# Nanobody design against serine and arginine rich splicing factor 11

Target, serine and arginine rich splicing factor 11 from Euteleosteomorpha (possibly a single domain): MNCTTNVVQVTNVSPSTTSEQMRMLFGFLGTIEELKLFPPDESPLPVTSRVCFVKFQESESVGVSQHLTNTVFVDRALIVVPFAEEGKSRAPSLMAESGPLPANRGL

Starting nanobody, numbered sequentially along the chain: QVQLVESGGGSVQAGGSLRLSCAASGSTSSIGVLGWFRQAPGKEREGVAALVRSIGITYYANSVKGRFTVSLDNAKNTVYLQMNSLKPEDTALYYCAASLAKQGMVYRPSFYQYWGQGTQVTVSA

Backbone model:
């Protein structure tokens, strides 16, 4: 059953991975409208992993991005899942929230 | 113009290995992405693997991840697809493809401007 979202959540991202590296990787899976990496590139926060949200122009890119699940990028295997949104399928705004990571919305 | 010629196809039993080669000629310095596609009878052509030349990033379909490896020999302008642990469902005509683009959807056939004629891979149970 297709989920009507344009956003993927990417977890198990290496703490040394930058937003530019994520843009390069996911930019070959579709046109990126927004990309947010938590913590951000400049953050001095000592973390063991990062989380990235990628909003694509087309929902087809959500499906093809899941091919990256279990792909080693930098030093560990990525987990890529659709980021489900409530209501109509407008992609959620990923604007600049530097708060706690969003709750995982399972598959 | 770019020309692509595949080789290395054949018949193998399940669990076996094959290495496909795709030799590129012509204006090869302009190639940005090299990809492998496959098409089984009665099915749509599907992306199998891709390699972005400038940065070396590789992409794989879930069905082949961990079993197939794409690589490039720049000196020979040849891209390879190493296929291990082959299964009967891998049976298909395999195509090499090239795109001049620097960005786009590597799994989408319309992303690629140049195509080889294909090489048959048959995996028997």
């Amino acid at each position: 059953m297709n989920c009507t979202t344009n956003v993927v959540q990417v977890t198990n991202v290496s703490p040394s991975t930058t937003s530019e590296q994520m843009r390069m990787l996911f930019g070959f899976l579709g046109t990126i409208e927004e990309l947010k990496l938590f913590p951000p590139d400049e953050s001095p926060l000592p973390v063991t992993s990062r989380v990235c949200f990628v909003k694509f122009q087309e929902s087809e890119s959500v499906g093809v991005s899941q091919h990256l699940t279990n792909t080693v990028f930098v030093d560990r295997a990525l987990i890529v899942v659709p980021f489900a949104e409530e209501g109509k399928s407008r992609a959620p705004s990923l604007m600049a929230e530097s708060g706690p990571l969003p709750a995982n919305r399972g598959l | 113009q770019v020309q692509l010629v595949e080789s290395g196809g054949g018949s193998v039993q399940a669990g076996g290995s094959l290495r496909l080669s795709c030799a590129a000629s012509g204006s090869t310095s302009s190639i940005g992405v090299l990809g492998w596609f496959r098409q089984a009878p009665g099915k749509e052509r599907e992306g199998v693997a891709a390699l972005v030349r400038s940065i070396g990033i590789t992409y794989y379909a879930n069905s082949v991840k961990g079993r197939f490896t794409v690589s490039l020999d720049n000196a020979k302008n040849t891209v390879y697809l190493q296929m291990n642990s082959l299964k009967p469902e891998d049976t298909a005509l395999y195509y090499c493809a090239a795109s001049l683009a620097k960005q786009g959807m590597v799994y989408r056939p319309s992303f690629y401007q140049y195509w080889g004629q294909g090489t048959q891979v048959t995996v028997s149970a």

Every structure and binding outcome below was predicted from a modelled interface, not measured.

## Round 1: I57R, G104N and Y107L

The binder's Ile57 (CDR2) had rested on target Leu25. In CDR3, Gly104 had grazed target Gly27, Phe28 and Leu29, while Tyr107 lay against target Leu29 and His67. The calculation strongly disfavored the combination. No reliable pose emerged, and the loss could not be assigned to any one mutation.

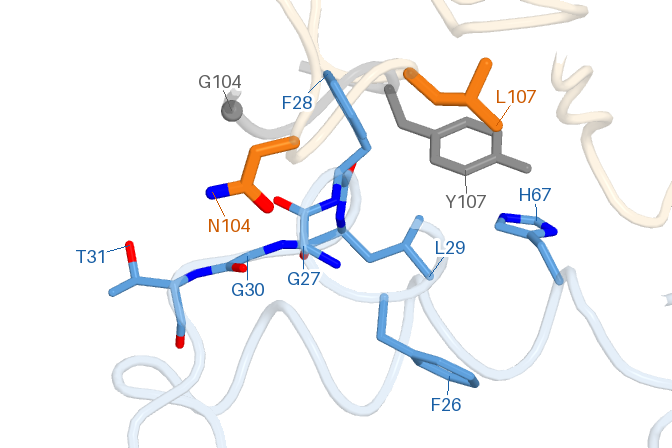
G104N and Y107L overlaid on the earlier pose, with old side chains gray, new ones orange and target residues, including Phe28, Leu29 and His67, blue. Each close-up shows one of several predicted models, with close polar atoms joined by dashes; the text goes by what most predictions agree on, which may be fewer bonds.

## Round 2: M105F

Met105 in CDR3, which touched target Leu29, Gly30, Glu60 and Ser61, became phenylalanine. The calculation was essentially indifferent, so methionine stayed. The ring kept those contacts and reached target Val64, suggesting room for a larger hydrophobic group but little reward for it.

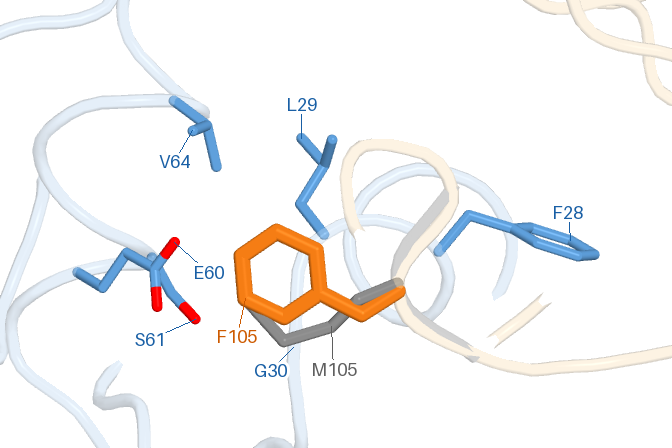
M105F near target Leu29, Glu60, Ser61 and Val64, with the old binder overlaid on the new pose.

## Round 3: I55V

Ile55 in CDR2, seated against target Met24, was shortened to valine. This was expected neither to help nor to hurt, and was not kept. Valine still reached Met24, so the extra carbon seemed dispensable.

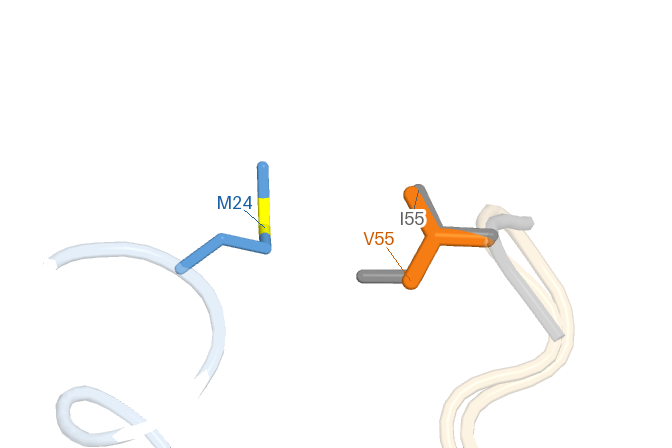
I55V beside target Met24.

## Round 4: Y107S

Serine replaced the binder's Tyr107, whose side chain had covered target Leu29 and His67. The mutation was disfavored and dropped. Serine only skimmed target Glu60 and Val64. Binder Ile55 gained contact with target Leu25, but binder Tyr59 lost its packing on Leu25 and Phe28, and framework Lys65 lost its hydrogen bond to the target's His67 backbone. The large ring probably helped seat neighbouring parts of the interface.

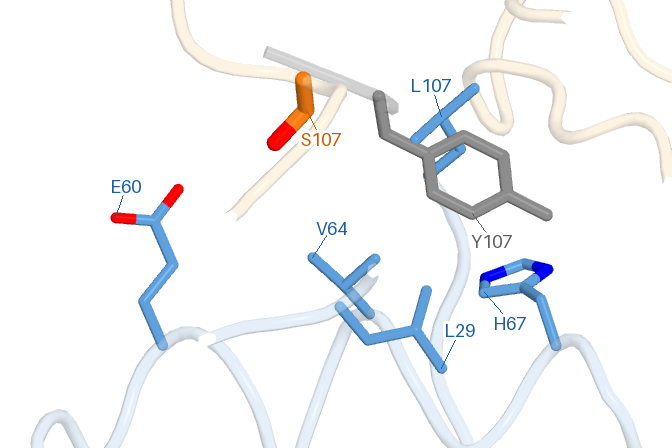
Y107S with target Leu29, Glu60, Val64 and His67.

## Round 5: I57R

The binder's Ile57, in contact with target Leu25, became arginine, this time alone. The change was expected to hurt and was discarded. The complex could not be modelled with confidence, perhaps because a long, charged side chain was a poor partner for leucine.

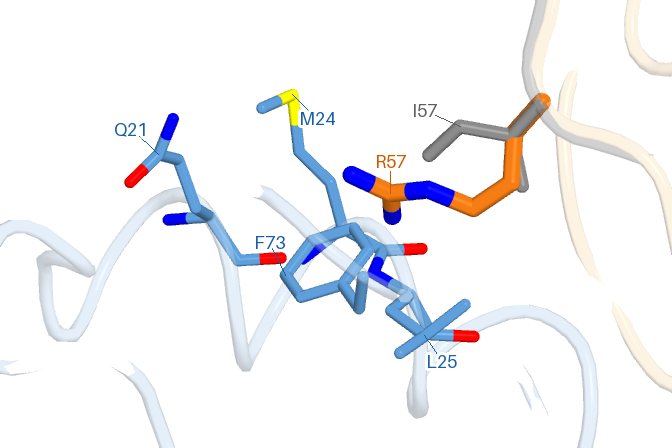
I57R overlaid on the earlier pose, near target Gln21, Met24, Leu25 and Phe73.

## Round 6: V106L

Val106 in CDR3, which packed against target Phe28 and shared a backbone hydrogen bond with it, became leucine. The calculation favored this mutation, and it entered the working design. Leucine made the same contacts, so these alone did not explain the gain; its slightly longer reach may have fitted the ring more snugly.

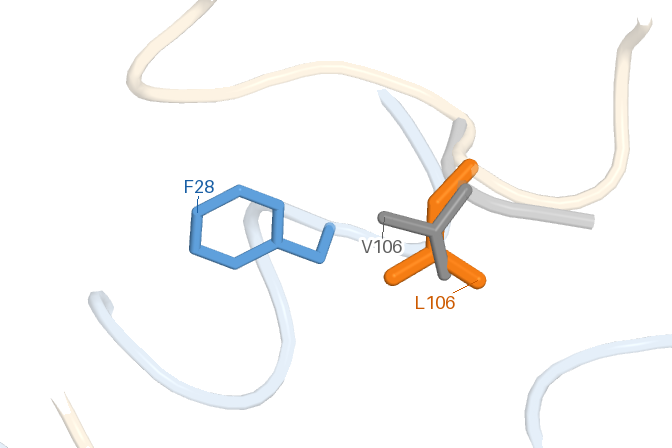
V106L against target Phe28.

## Round 7: V33G, Y59A and Y107R

Val33 (CDR1) had touched target Phe28. Tyr59 (CDR2) had hydrogen-bonded to the target's Leu25 backbone and nestled among Leu25, Phe28, Leu29 and Leu68, while binder Tyr107 met target Leu29, Val64 and His67. Together the mutations were expected to hurt badly, and none was kept. No dependable pose remained, plausibly because so much nonpolar surface vanished at once, though the individual effects could not be separated.

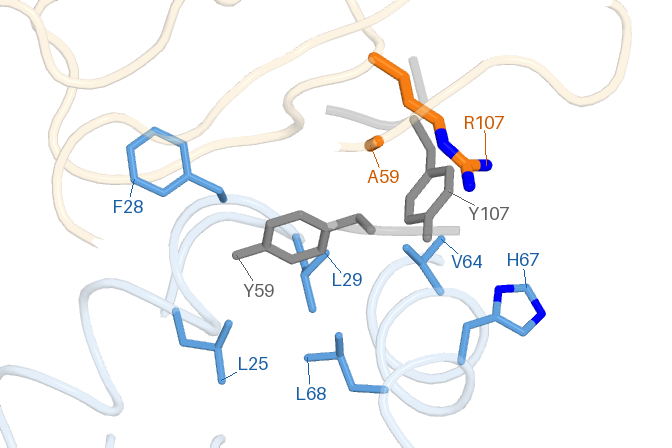
Y59A and Y107R among target Leu25, Phe28, Leu29, Val64, His67 and Leu68.

## Round 8: L106F

Phenylalanine replaced the binder's Leu106, which held target Phe28 through packing and a backbone hydrogen bond. The swap was heavily disfavored, so leucine remained. The binder's placement became uncertain, hinting that a rigid aromatic ring exceeded the space that leucine filled.

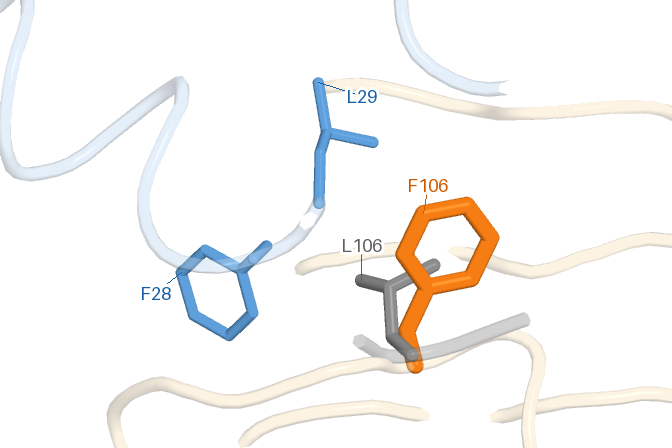
L106F beside target Phe28 and Leu29.

## Round 9: G104Q

The binder's Gly104, by now hydrogen-bonded backbone to backbone with target Gly27, became glutamine. Expected to hurt considerably, the mutation was set aside. That bond survived, but binder Tyr59 came away from target Phe28, and binder Met105 from target Leu29. Glycine, lacking a side chain, probably let the loop settle closer to the target.

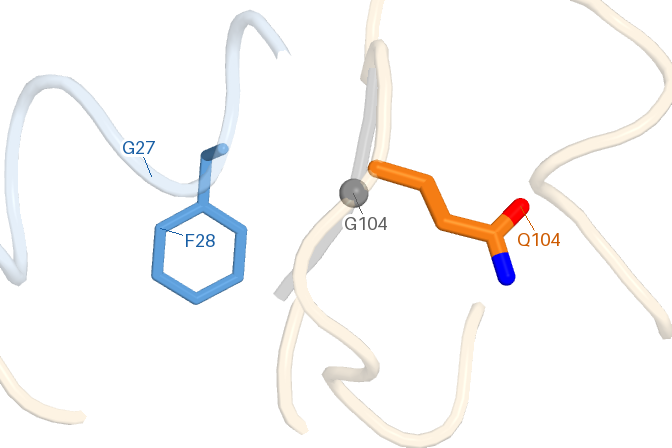
G104Q next to target Gly27 and Phe28.

## Round 10: Y59D

Aspartate replaced binder Tyr59, which had bonded to the target's Leu25 backbone and contacted Leu25, Phe28, Leu29 and Leu68. The calculation sharply disfavored it, and tyrosine stayed. No trustworthy pose was found. Aspartate was likely too short for the hydrogen bond, and its charge costly to bury among leucines.

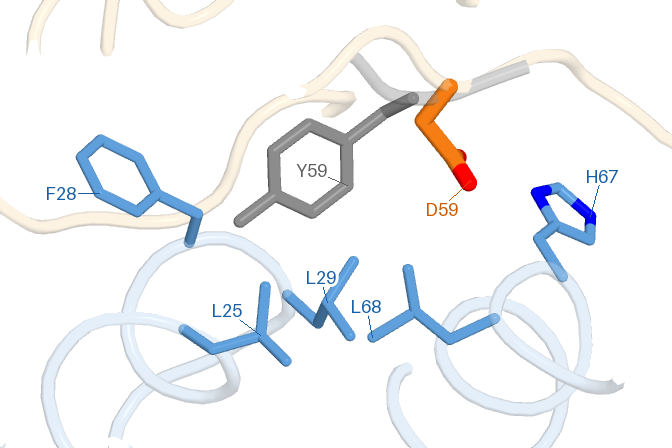
Y59D facing target Leu25, Phe28, Leu29 and Leu68.

## Round 11: G32N

Gly32 in CDR1, which had no consistent contact with the target, became asparagine. This was expected to help, and it joined V106L in the working design. Asn32 merely brushed target Phe28, too little to explain the gain, although it may have influenced the loop's shape.

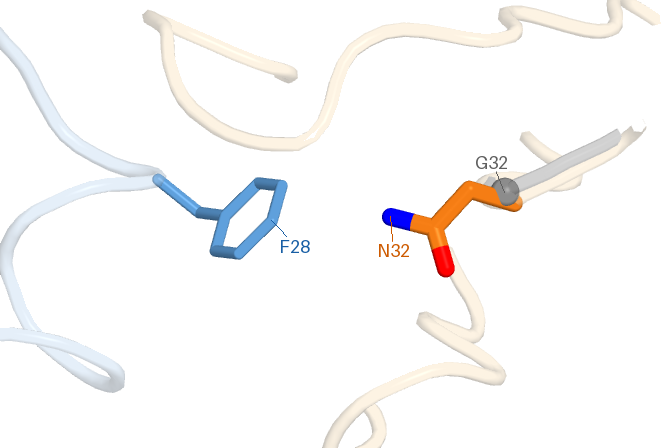
G32N near target Phe28, with the old binder overlaid on the new pose.

## Round 12: G56Y

Tyrosine replaced Gly56, a CDR2 residue without a lasting target contact. The calculation disfavored the change, leaving the working design as it was. Tyrosine found no stable partner either, so contacts offered no explanation; the loop may have needed glycine's backbone freedom.

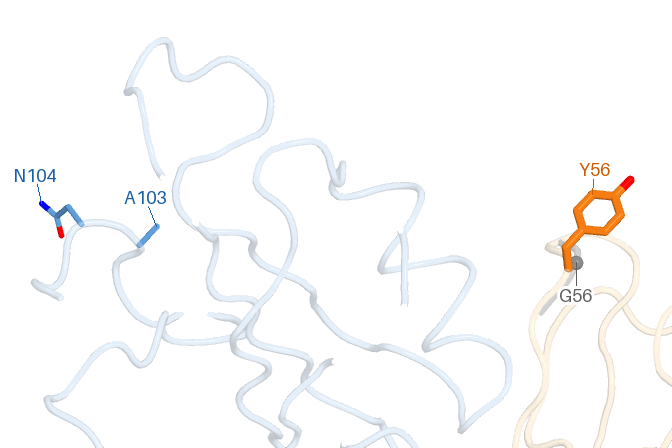
G56Y with target Ala103 and Asn104.

## Round 13: L34V, I57V and F111W

Leu34 (CDR1) had made no regular target contact, Ile57 (CDR2) had touched target Leu25, and Phe111 (CDR3) had leaned on target Phe28. The trio was favored by the calculation and carried forward. Val34 still lacked a target partner, while Val57 and Trp111 kept their predecessors'. Binder Leu106 gained target Leu29, whereas binder Tyr59 and Met105 lost target Phe28 and Val64, respectively. Subtle repacking may have helped, but no single mutation could be credited.

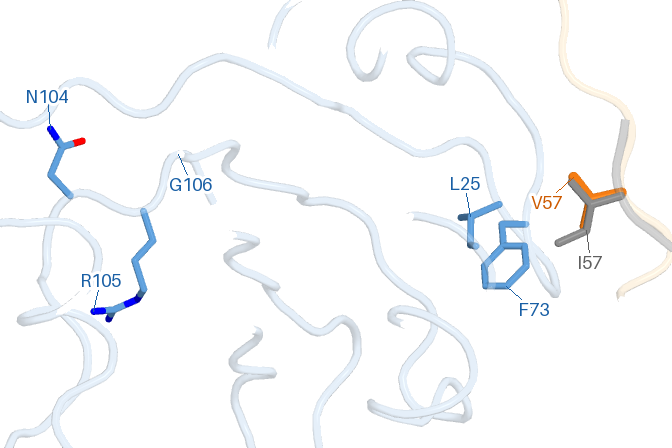
I57V near target Leu25 and Phe73.

## Round 14: S54L, Y59E and Y107F

Ser54 (CDR2) had lain at the edge of target Phe28. Binder Tyr59 had engaged target Leu25, Leu29 and Leu68, bonding to the Leu25 backbone, and binder Tyr107 had covered target Leu29, Val64 and His67. The set was strongly disfavored and rejected. It yielded no convincing pose. Glutamate at position 59 may have repeated aspartate's problem, but this round did not isolate it.

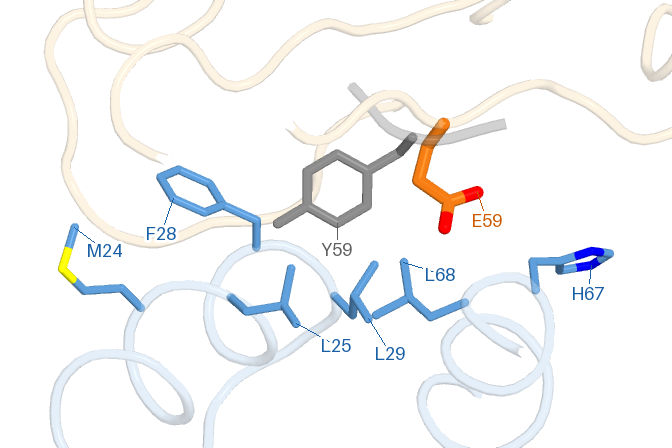
Y59E among target Leu25, Phe28, Leu29 and Leu68.

## Round 15: S54L

The binder's Ser54, in only glancing contact with target Phe28, became leucine on its own. This was expected to hurt severely, and serine was retained. Leu54 reached target Met24 and binder Val57 met target Phe73. However, target His67 lost both its hydrogen bond from the backbone of framework Asn62 and its packing with binder Tyr107, and binder Met105 left target Leu29. The added bulk apparently shifted the nanobody away from more valuable contacts.

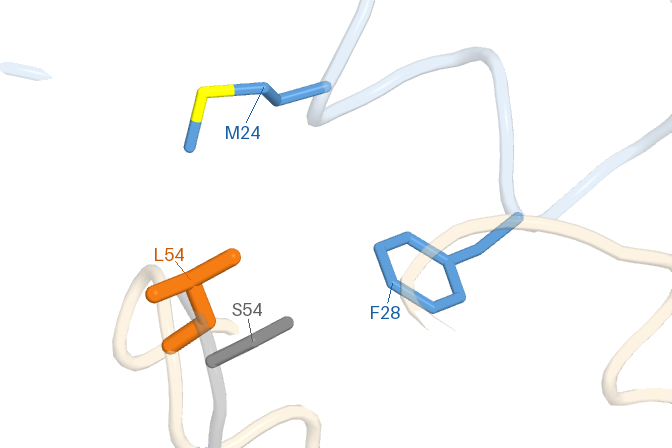
S54L beside target Met24 and Phe28.

## Round 16: Y107K

Lysine took the place of binder Tyr107, which lay across target Leu29, Val64 and His67. The calculation disfavored it by a wide margin, and it was not adopted. The binder could not be placed reliably, probably because a flexible, charged chain substituted poorly for a broad ring on this largely nonpolar patch.

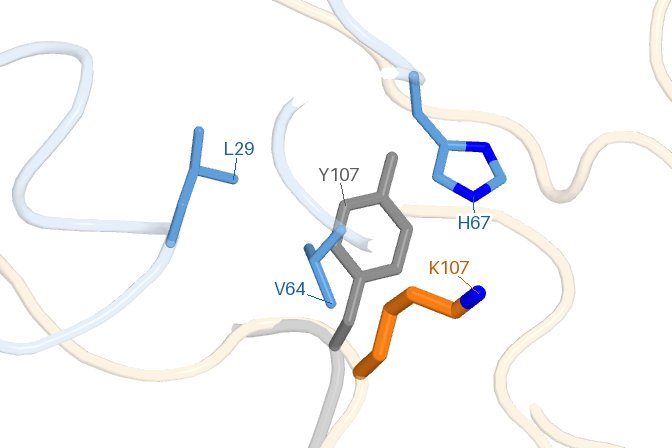
Y107K against target Leu29, Val64 and His67.

## The final design and what the predictions favor

The best design carried G32N, L34V, I57V, V106L and F111W. The calculation strongly favored it over the starting nanobody, and its interface was predicted with confidence.

Final sequence: QVQLVESGGGSVQAGGSLRLSCAASGSTSSINVVGWFRQAPGKEREGVAALVRSIGVTYYANSVKGRFTVSLDNAKNTVYLQMNSLKPEDTALYYCAASLAKQGMLYRPSWYQYWGQGTQVTVSA

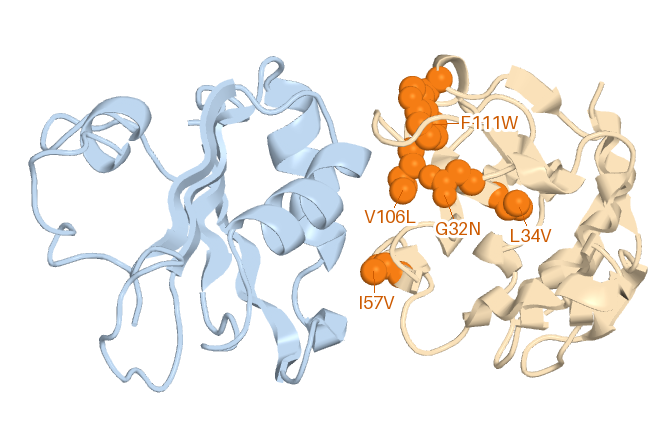
The final complex, with the target pale blue, the binder pale orange and side chains that differ from the start as orange spheres.

The predictions favor a binder that covers the target's hydrophobic patch at Leu25, Phe28 and Leu29 and extends to Val64, His67 and Leu68. They prefer tyrosine at binder positions 59 and 107, leucine over valine or phenylalanine at 106, and glycine at 104, which bonds to the target backbone. Binder Val33, Val52 and Trp111 surround target Phe28. Isoleucine or valine suits positions 55 and 57, methionine or phenylalanine suits 105, and asparagine is preferred to glycine at 32. Polar contacts, untested by mutation, complete the modelled interface: binder Arg108 forms salt bridges with target Glu58 and Glu60, and framework Asn62 and Lys65 hydrogen-bond around target His67.

The predictions argue against charged residues at binder positions 57, 59 and 107, a small polar residue at 107, and added bulk at 54, 56 or 104.